A tryptophan on a helix of the target, a TetR family transcriptional regulator from Actinomycetes, marks a largely hydrophobic site bordered by arginines and a histidine. A helical minibinder of 71 residues lies across it. All structures and outcomes here come from prediction rather than experiment.

Target: MTRDVPPRASGTRETGRRPRSDATRNMDLLVAAARTLFDERGTDVPLDEIARRARVGNATLYRNFPSRGDLLVAVYSEEVDAVLGQGAALLETSPPEEALFTWLDLFVVHVATRRPLALAAISHEPDERRGELAERWHAMMRSTMAALLAPAQEAGAVRRDLTAVDLLALTNATALASTDPSDAVRLMHVLRSGVETRSDAHP

Starting binder: SGRSAEEILDDLVKNARNPEALKEIAKGLTPEDAVAVQKEYFERGDEGSADYYFAFFFLFFVLPYYLKHNQ

A model of the two together, with the target as the first chain:
């Protein structure tokens, strides 16, 4: 047999490569279609319908998202990214203590309401994409708390004996104790009253 | 639970890629356990492995909702 290995005759010249591959574009189309359909009809929408809406073949869908759980993580991870990434923007427009508690309110609501992501995460083993998300979210959560808490304490608006870990633990406990997102926000208001200092109330 | 937050966190990290194992660990946890483990996670400061980040994902974005759903 003379047919051993295909030739690898490459390439003296390489035209500029597009910044996104066809695989990346197909993923973006699938996620966008899924988000729309999940918002309209819930998360039980048939995957074939999502592929059809995205104008992407079924084989391509399953190659990019082997399970519904993988697609759910991809769709709802953008909400987590938005919540975790807002801390710096909040500091640009708000006093430090307001930025801190606005961000904690967003976080507690997110923890209280993220049923689709939780269900997706316990359905299938994580892939490399989920690992990258987890690492990024870990870094964002730590940096956001560091950026928000210290300035609020330096401004005299929040007790100096609290750590970022204390506040995150209290926020999570609030989400667990809550019955729904509005109850979580109400409980965060109570927590805020206990940790905030108001110098104008007493000279 | 009769297990320390450190022991629970070690178990989560060891099993961080295994959904069935994570479900079994979660069955044994109370909300008080979950909060204690979250605190232990940040106090530990071991940030070097993918399993540590997968445990973070589960602990902060899955477990609280799972506990409310399964009670």
């Amino acid at each position: 047999m003379t047919r051993d290995v295909p030739p690898r005759a490459s390439g003296t010249r390489e035209t500029g490569r597009r910044p996104r591959s066809d695989a990346t574009r197909n993923m973006d189309l699938l996620v966008a279609a899924a988000r729309t359909l999940f918002d309209e009809r819930g998360t039980d929408v048939p995957l074939d319908e999502i592929a059809r809406r995205a104008r992407v073949g079924n084989a391509t869908l399953y190659r990019n998202f082997p399970s519904r759980g993988d697609l759910l993580v991809a769709v709802y991870s953008e909400e987590v990214d938005a919540v975790l990434g807002q801390g710096a923007a909040l500091l640009e427009t708000s006093p430090p203590e307001e930025a801190l508690f606005t961000w904690l309110d967003l976080f507690v609501v997110h923890v209280a309401t993220r049923r689709p992501l939780a269900l997706a995460a316990i359905s299938h083993e994580p892939d490399e994409r989920r690992g990258e998300l987890a690492e990024r979210w870990h870094a964002m959560m730590r940096s956001t708390m560091a950026a928000l808490l210290a300035p609020a304490q330096e401004a005299g608006a929040v007790r100096r004996d609290l750590t970022a870990v204390d506040l995150l633990a209290l926020t999570n406990a609030t989400a667990l104790a809550s019955t729904d997102p509005s109850d979580a926000v109400r409980l965060m208001h109570v927590l805020r009253s206990g940790v905030e200092t108001r110098s104008d109330a007493h000279p | 639970s009769g297990r320390s937050a450190e022991e629970i966190l070690d178990d989560l990290v060891k099993n961080a890629r295994n959904p069935e194992a994570l479900k079994e660990i979660a069955k044994g946890l109370t909300p008080e356990d979950a909060v204690a483990v979250q605190k232990e996670y940040f106090e530990r400061g071991d940030e070097g492995s993918a399993d540590y980040y997968f445990a973070f994902f589960f602990l902060f974005f899955v477990l609280p909702y799972y506990l409310k759903h399964n009670q």

The tryptophan is W137, and the binder's F56, F57 and F61 gather around it. Positions of mutations always refer to the binder, and residues numbered above 71 belong to the target. Each design is made from the best one so far, called the parent.

## Design 1: position 65

Modelling Y to F at position 65 places the design far below the parent. Y65, in the binder's fourth helix, lies against target R114, R115 and A118, whereas the mutant cannot be placed reliably. Only a hydroxyl is removed. It may suit these polar surroundings, though it shows no hydrogen bond in the parent.

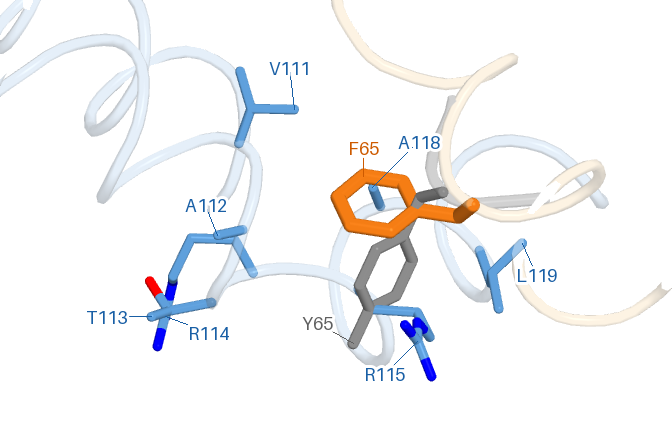
Y to F at position 65 near target R114, R115 and A118, with the old side chain gray, the new one orange and the target's residues blue. These views use one predicted model apiece and draw its polar contacts as dashes; the text goes by what most predictions agree on, which may be fewer bonds.

## Design 2: positions 54, 57 and 58

F to R at position 54, F to Y at 57 and F to I at 58 likely make a far looser binder, with no dependable placement. The parent's phenylalanines cover target P126, A121, I122 and W137, among others. Adding charge and a hydroxyl to this greasy face may be costly, but the effects cannot be separated.

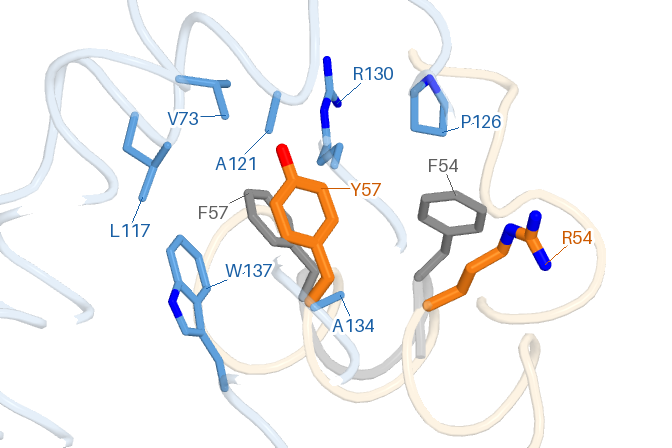
F to Y at position 57 and F to R at 54, overlaid on the parent's pose near target P126, R130 and W137.

## Design 3: positions 53 and 65

This design carries Y to V at position 53 and Y to Q at 65; predicted affinity drops steeply, and the binding arrangement is uncertain. Y53 spans target A134, E135 and H138, a reach valine probably lacks. Glutamine keeps polarity at 65 but gives up the ring.

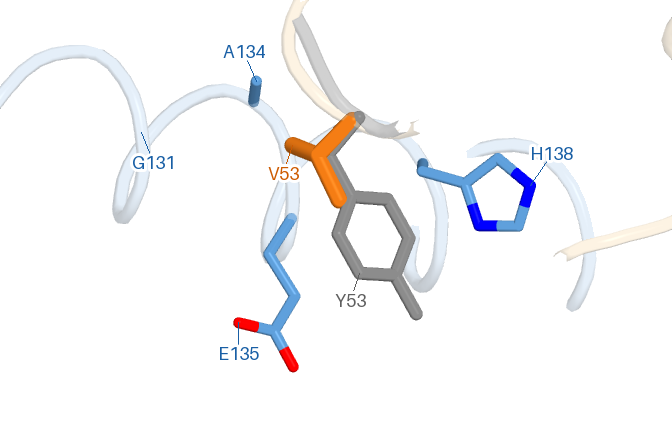
Y to V at position 53, overlaid on the parent's pose near target A134, E135 and H138.

## Design 4: positions 39 and 64

K to Q at position 39 with P to L at 64 is expected to leave the binder much less able to bind. No convincing complex emerges. Glutamine cannot keep K39's salt bridge to target D166, while leucine may reshape the helix where P64 meets target V111 and L176.

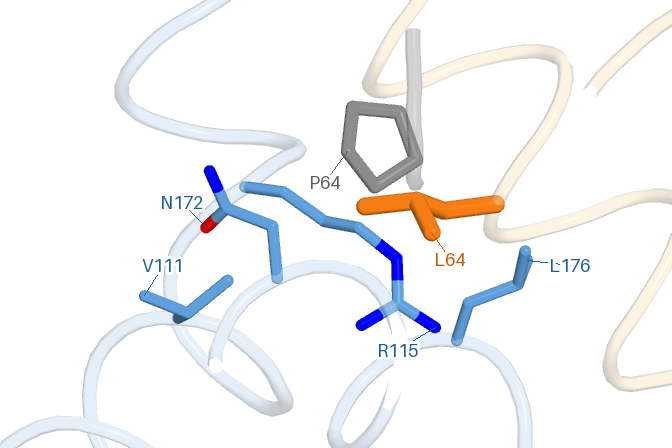
P to L at position 64 near target V111 and L176.

## Design 5: position 42

With F to W at position 42, predicted affinity rises. In the binder's third helix, F42 rests among target M141, R142, V165 and L168. Tryptophan keeps these partners, reaches M145 and A164, and hydrogen-bonds to R142 through its backbone. The larger ring seems to fill the hydrophobic recess more fully. This design becomes the parent.

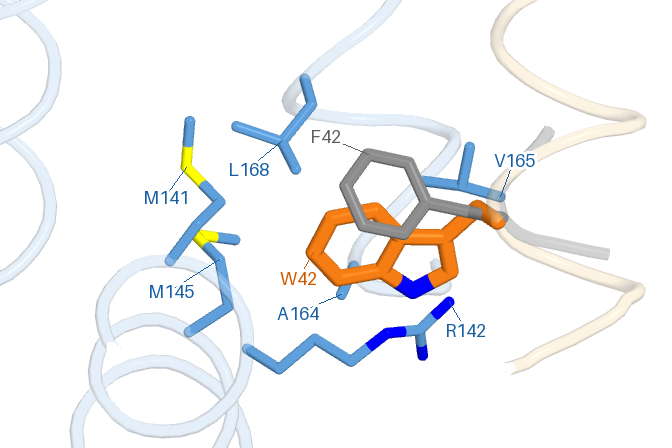
F to W at position 42 among target M141, R142, M145, A164, V165 and L168.

## Design 6: positions 41 and 62

Modelling Y to H at position 41 and V to I at 62 puts the design well below the parent, without a trustworthy placement. Y41 leans on target H138, and V62 on A118, L119 and I122. Both mutations look conservative, and the contacts do not reveal which matters.

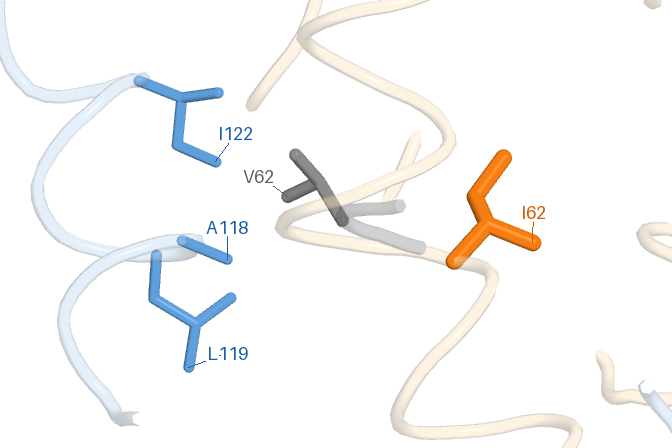
V to I at position 62, overlaid on the parent's pose near target A118, L119 and I122.

## Design 7: positions 50, 54 and 62

A to E at position 50, F to L at 54 and V to Y at 62 likely make a tighter binder. E50 reaches target G131, where alanine made no lasting contact. L54 keeps P126, R130 and G131 but releases A134, and Y62 covers A118 and I122 but not L119. The K39 salt bridge disappears, so it seems dispensable here. No single mutation can take the credit, and all three carry forward.

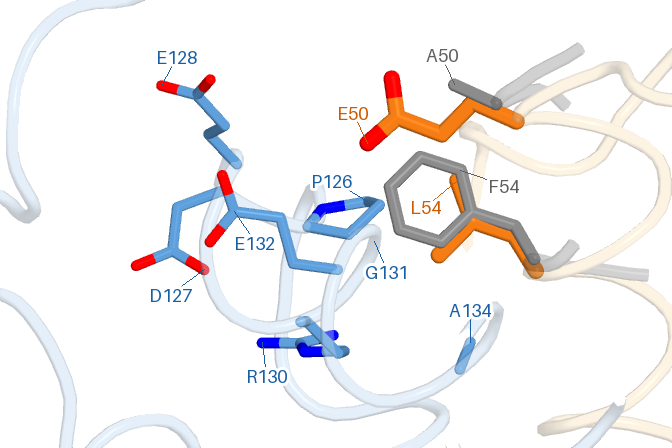
F to L at position 54 and A to E at 50 near target P126, R130 and G131.

## Design 8: positions 45 and 55

This design has G to A at position 45 and A to L at 55; computed affinity increases. Loop residue G45 only grazes target R142, and neither new side chain holds a contact. Elsewhere F57 gains target L133 and F61 gains V111, while E50 leaves G131. Direct contacts do not explain the gain, though a stiffer loop or better internal packing might. Both mutations are kept.

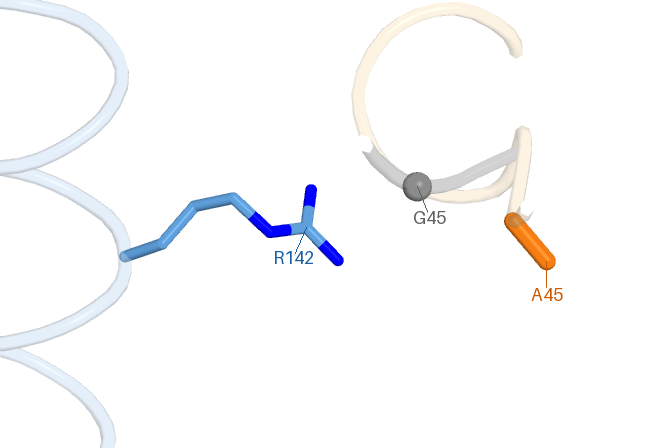
G to A at position 45 near target R142.

## Design 9: positions 22 and 57

L to I at position 22 with F to W at 57 is predicted to leave the binder less able to bind. Position 22 stays off the interface. F57 nestles among target V73, A121, R130, L133, A134 and W137, but tryptophan retains only W137, meets V80, and the binder moves. This pocket may be too snug for the larger ring.

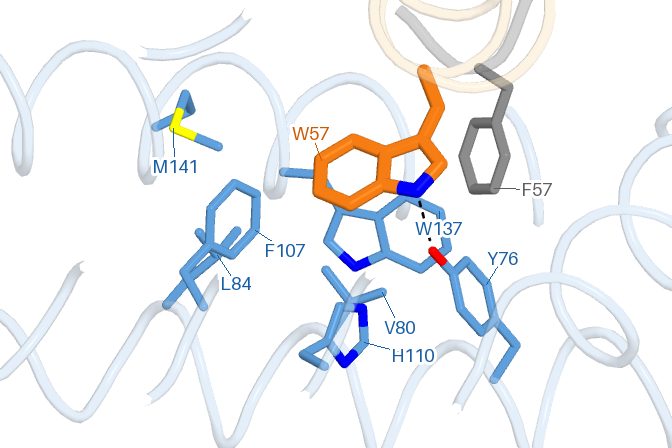
F to W at position 57, with the parent overlaid on the new pose, near target Y76, V80 and W137.

## Design 10: positions 34, 54 and 68

With A to P at position 34, L to V at 54 and K to F at 68, predicted affinity falls sharply and the complex is poorly defined. Proline may disturb the third helix near target L176, and valine shortens the reach toward P126. Phenylalanine cannot reproduce K68's hydrogen bonds to the target backbone at A175 and S178.

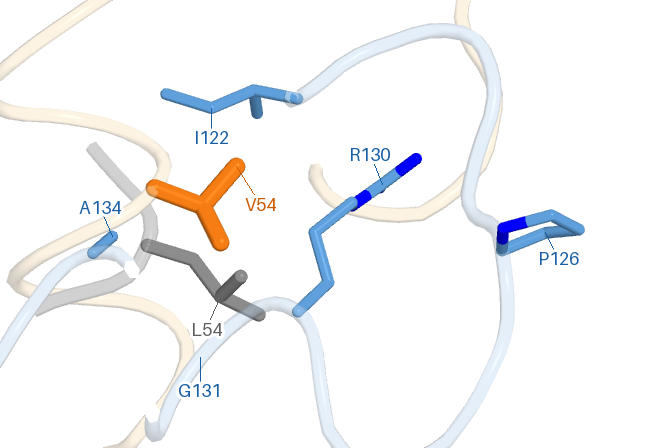
L to V at position 54 near target P126, R130 and G131.

## Design 11: positions 19, 23 and 68

Modelling P to R at position 19, K to L at 23 and K to I at 68 sets the design far beneath the parent. R19 keeps target I122 and H124 but loses E125, and L23 still meets I122. I68 touches A112, A175 and L176 without lysine's hydrogen bonds. Hydrophobic contact may be a poor exchange for them, although the mutation is not tested alone.

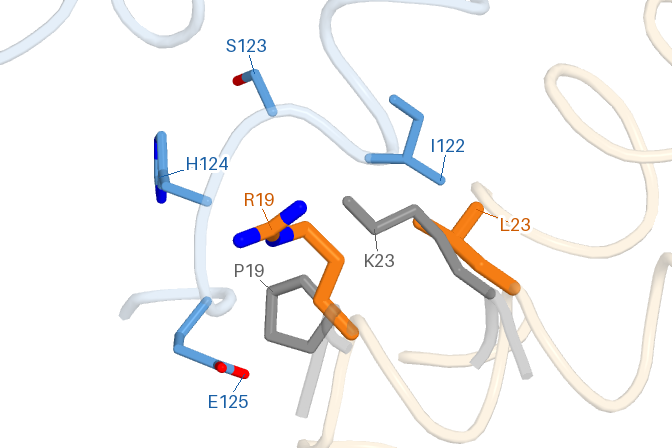
P to R at position 19 and K to L at 23 near target I122, H124 and E125.

## Design 12: positions 41, 47 and 56

Y to L at position 41, E to K at 47 and F to M at 56 likely loosen binding greatly, and the binder finds no reliable seat. In the parent, Y41 hydrogen-bonds to target H138, F56 covers W137, H138 and M141, and E47 has no persistent partner. Removing both rings from H138 is a plausible cause.

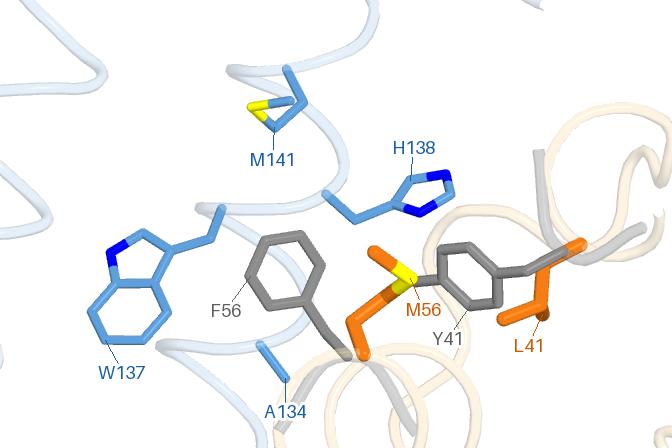
F to M at position 56 and Y to L at 41, overlaid on the parent's pose near target W137, H138 and M141.

## Design 13: positions 23 and 41

This design bears K to R at position 23 and Y to F at 41; predicted affinity is greatly reduced. R23 stays against target I122 and adds a hydrogen bond to its backbone. F41 still touches H138 but cannot hydrogen-bond to it. The missing hydroxyl is the likelier culprit, consistent with the other replacements of Y41, though none is isolated.

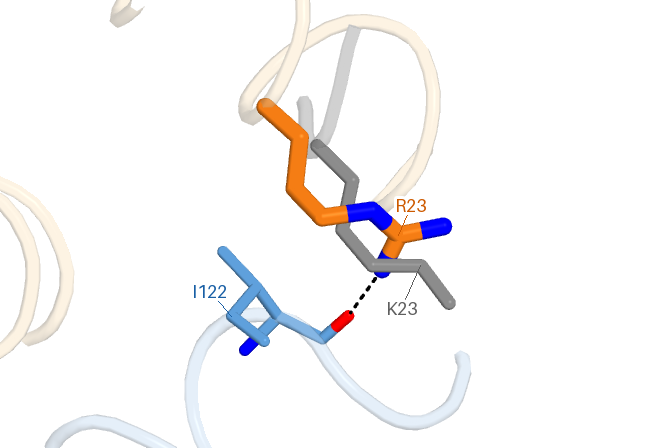
K to R at position 23 beside target I122.

## Design 14: position 34

A to S at position 34 is expected to leave the binder about as able to bind as before. Alanine only brushes target L176, and serine has no regular partner. Binder Q38 gains a hydrogen bond to N172 while L67 and K68 lose L176. This edge position seems to accept either small residue, and the parent stands.

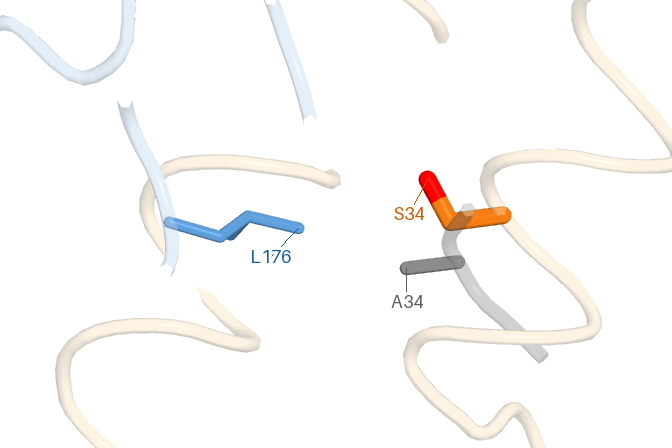
A to S at position 34 near target L176.

## Design 15: positions 17, 57 and 62

With R to N at position 17, F to Y at 57 and Y to L at 62, modelled affinity falls steeply. N17 nearly loses target P126, while L62 keeps A118 and I122. Y57 retains W137 but trades its other partners for Y76 and I122. The binder repositions, and its P19 and K23 leave I122. The hydroxyl may fit poorly in the mostly nonpolar pocket.

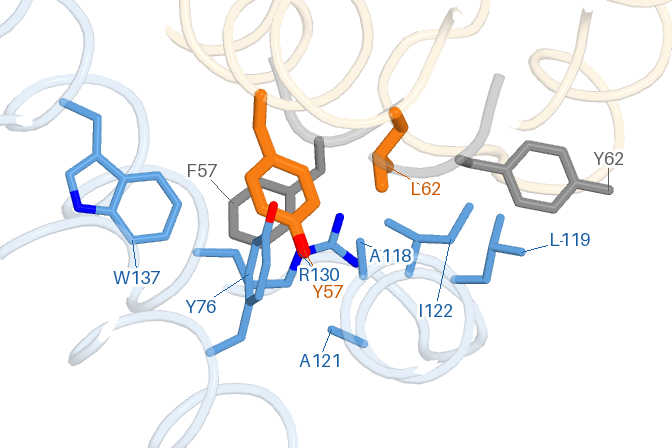
F to Y at position 57 and Y to L at 62 near target Y76, A118, I122 and W137.

## Design 16: position 62

Modelling Y to V at position 62 places the design below the parent. Valine keeps target A118 and I122 and regains L119, but the binder slides, with K23 losing I122 and V35 losing A173. This lone reversal supports tyrosine, whose broad ring may steady the binder's position.

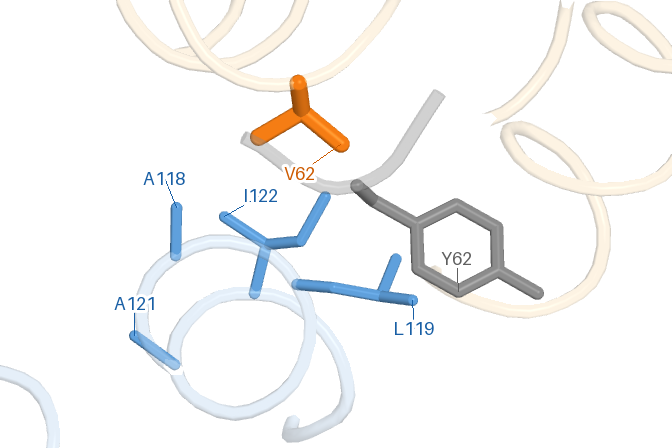
Y to V at position 62 near target A118, L119 and I122.

## Design 17: positions 31, 42 and 54

P to A at position 31, W to F at 42 and L to R at 54 likely make a much looser binder. Position 31 still skims target L176. F42 keeps tryptophan's neighbors but loses the hydrogen bond to R142, undoing an earlier gain. R54 abandons P126, R130 and G131 and just reaches D127, perhaps repelled by R130.

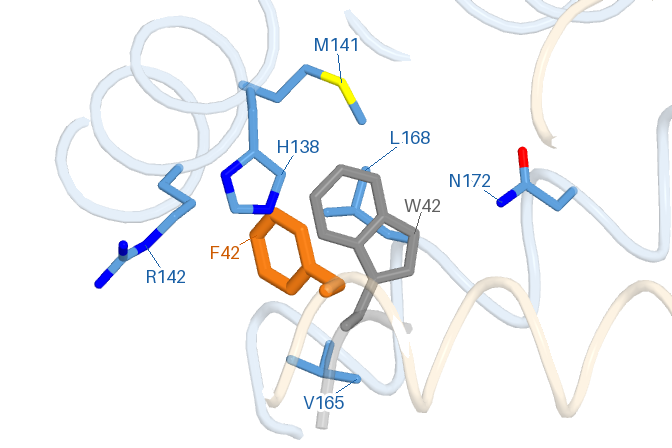
W to F at position 42 among target H138, M141, R142, V165 and L168.

## Design 18: positions 57 and 61

This design combines F to L at position 57 and F to N at 61; computed affinity decreases greatly. L57 keeps target A121, R130 and W137 and gains L117, but loses V73, L133 and A134. N61 hydrogen-bonds to H110 but gives up V111 and W137. That bond apparently cannot repay the lost aromatic surface.

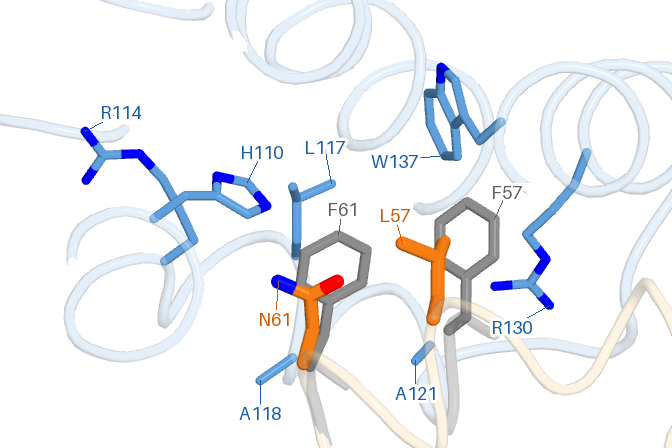
F to L at position 57 and F to N at 61 near target H110, L117, A121 and W137.

## What the target asks of a binder

Design 8 is the best overall, with a confidently modelled interface and predicted binding far better than the start's. It carries W42, A45, E50, L54, L55 and Y62.

Final binder: SGRSAEEILDDLVKNARNPEALKEIAKGLTPEDAVAVQKEYWERADEGSEDYYLLFFFLFFYLPYYLKHNQ

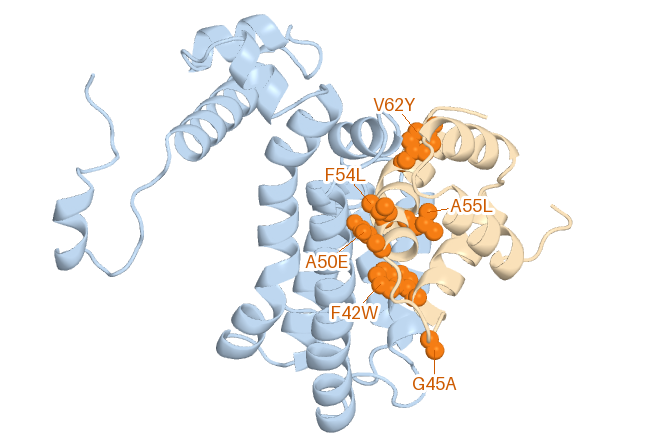
The whole final complex, with the target pale blue, the binder pale orange and side chains that differ from the start as orange spheres.

The predictions favor an aromatic core, with binder F56, F57 and F61 around target W137, and W42 in the recess by M141, V165 and L168. They favor Y62 over A118 and I122, and Y65 beside R115, to which it hydrogen-bonds in the final model. Single mutations support the choices at 42, 62 and 65.

Combined mutations give weaker evidence for Y41 and Y53 at target H138, leucine at 54 by P126, and K68 bonding to the target backbone at A175 and S178. Away from direct contact, A45 and L55 are favored as a pair.

The predictions argue against stripping the hydroxyl from Y41 or Y65, changing the size or polarity of F57, putting arginine at 54 or a small polar residue at 61, and making position 68 hydrophobic. Fit appears to matter more than bulk, since tryptophan is favored at 42 but not in the design that places it at 57.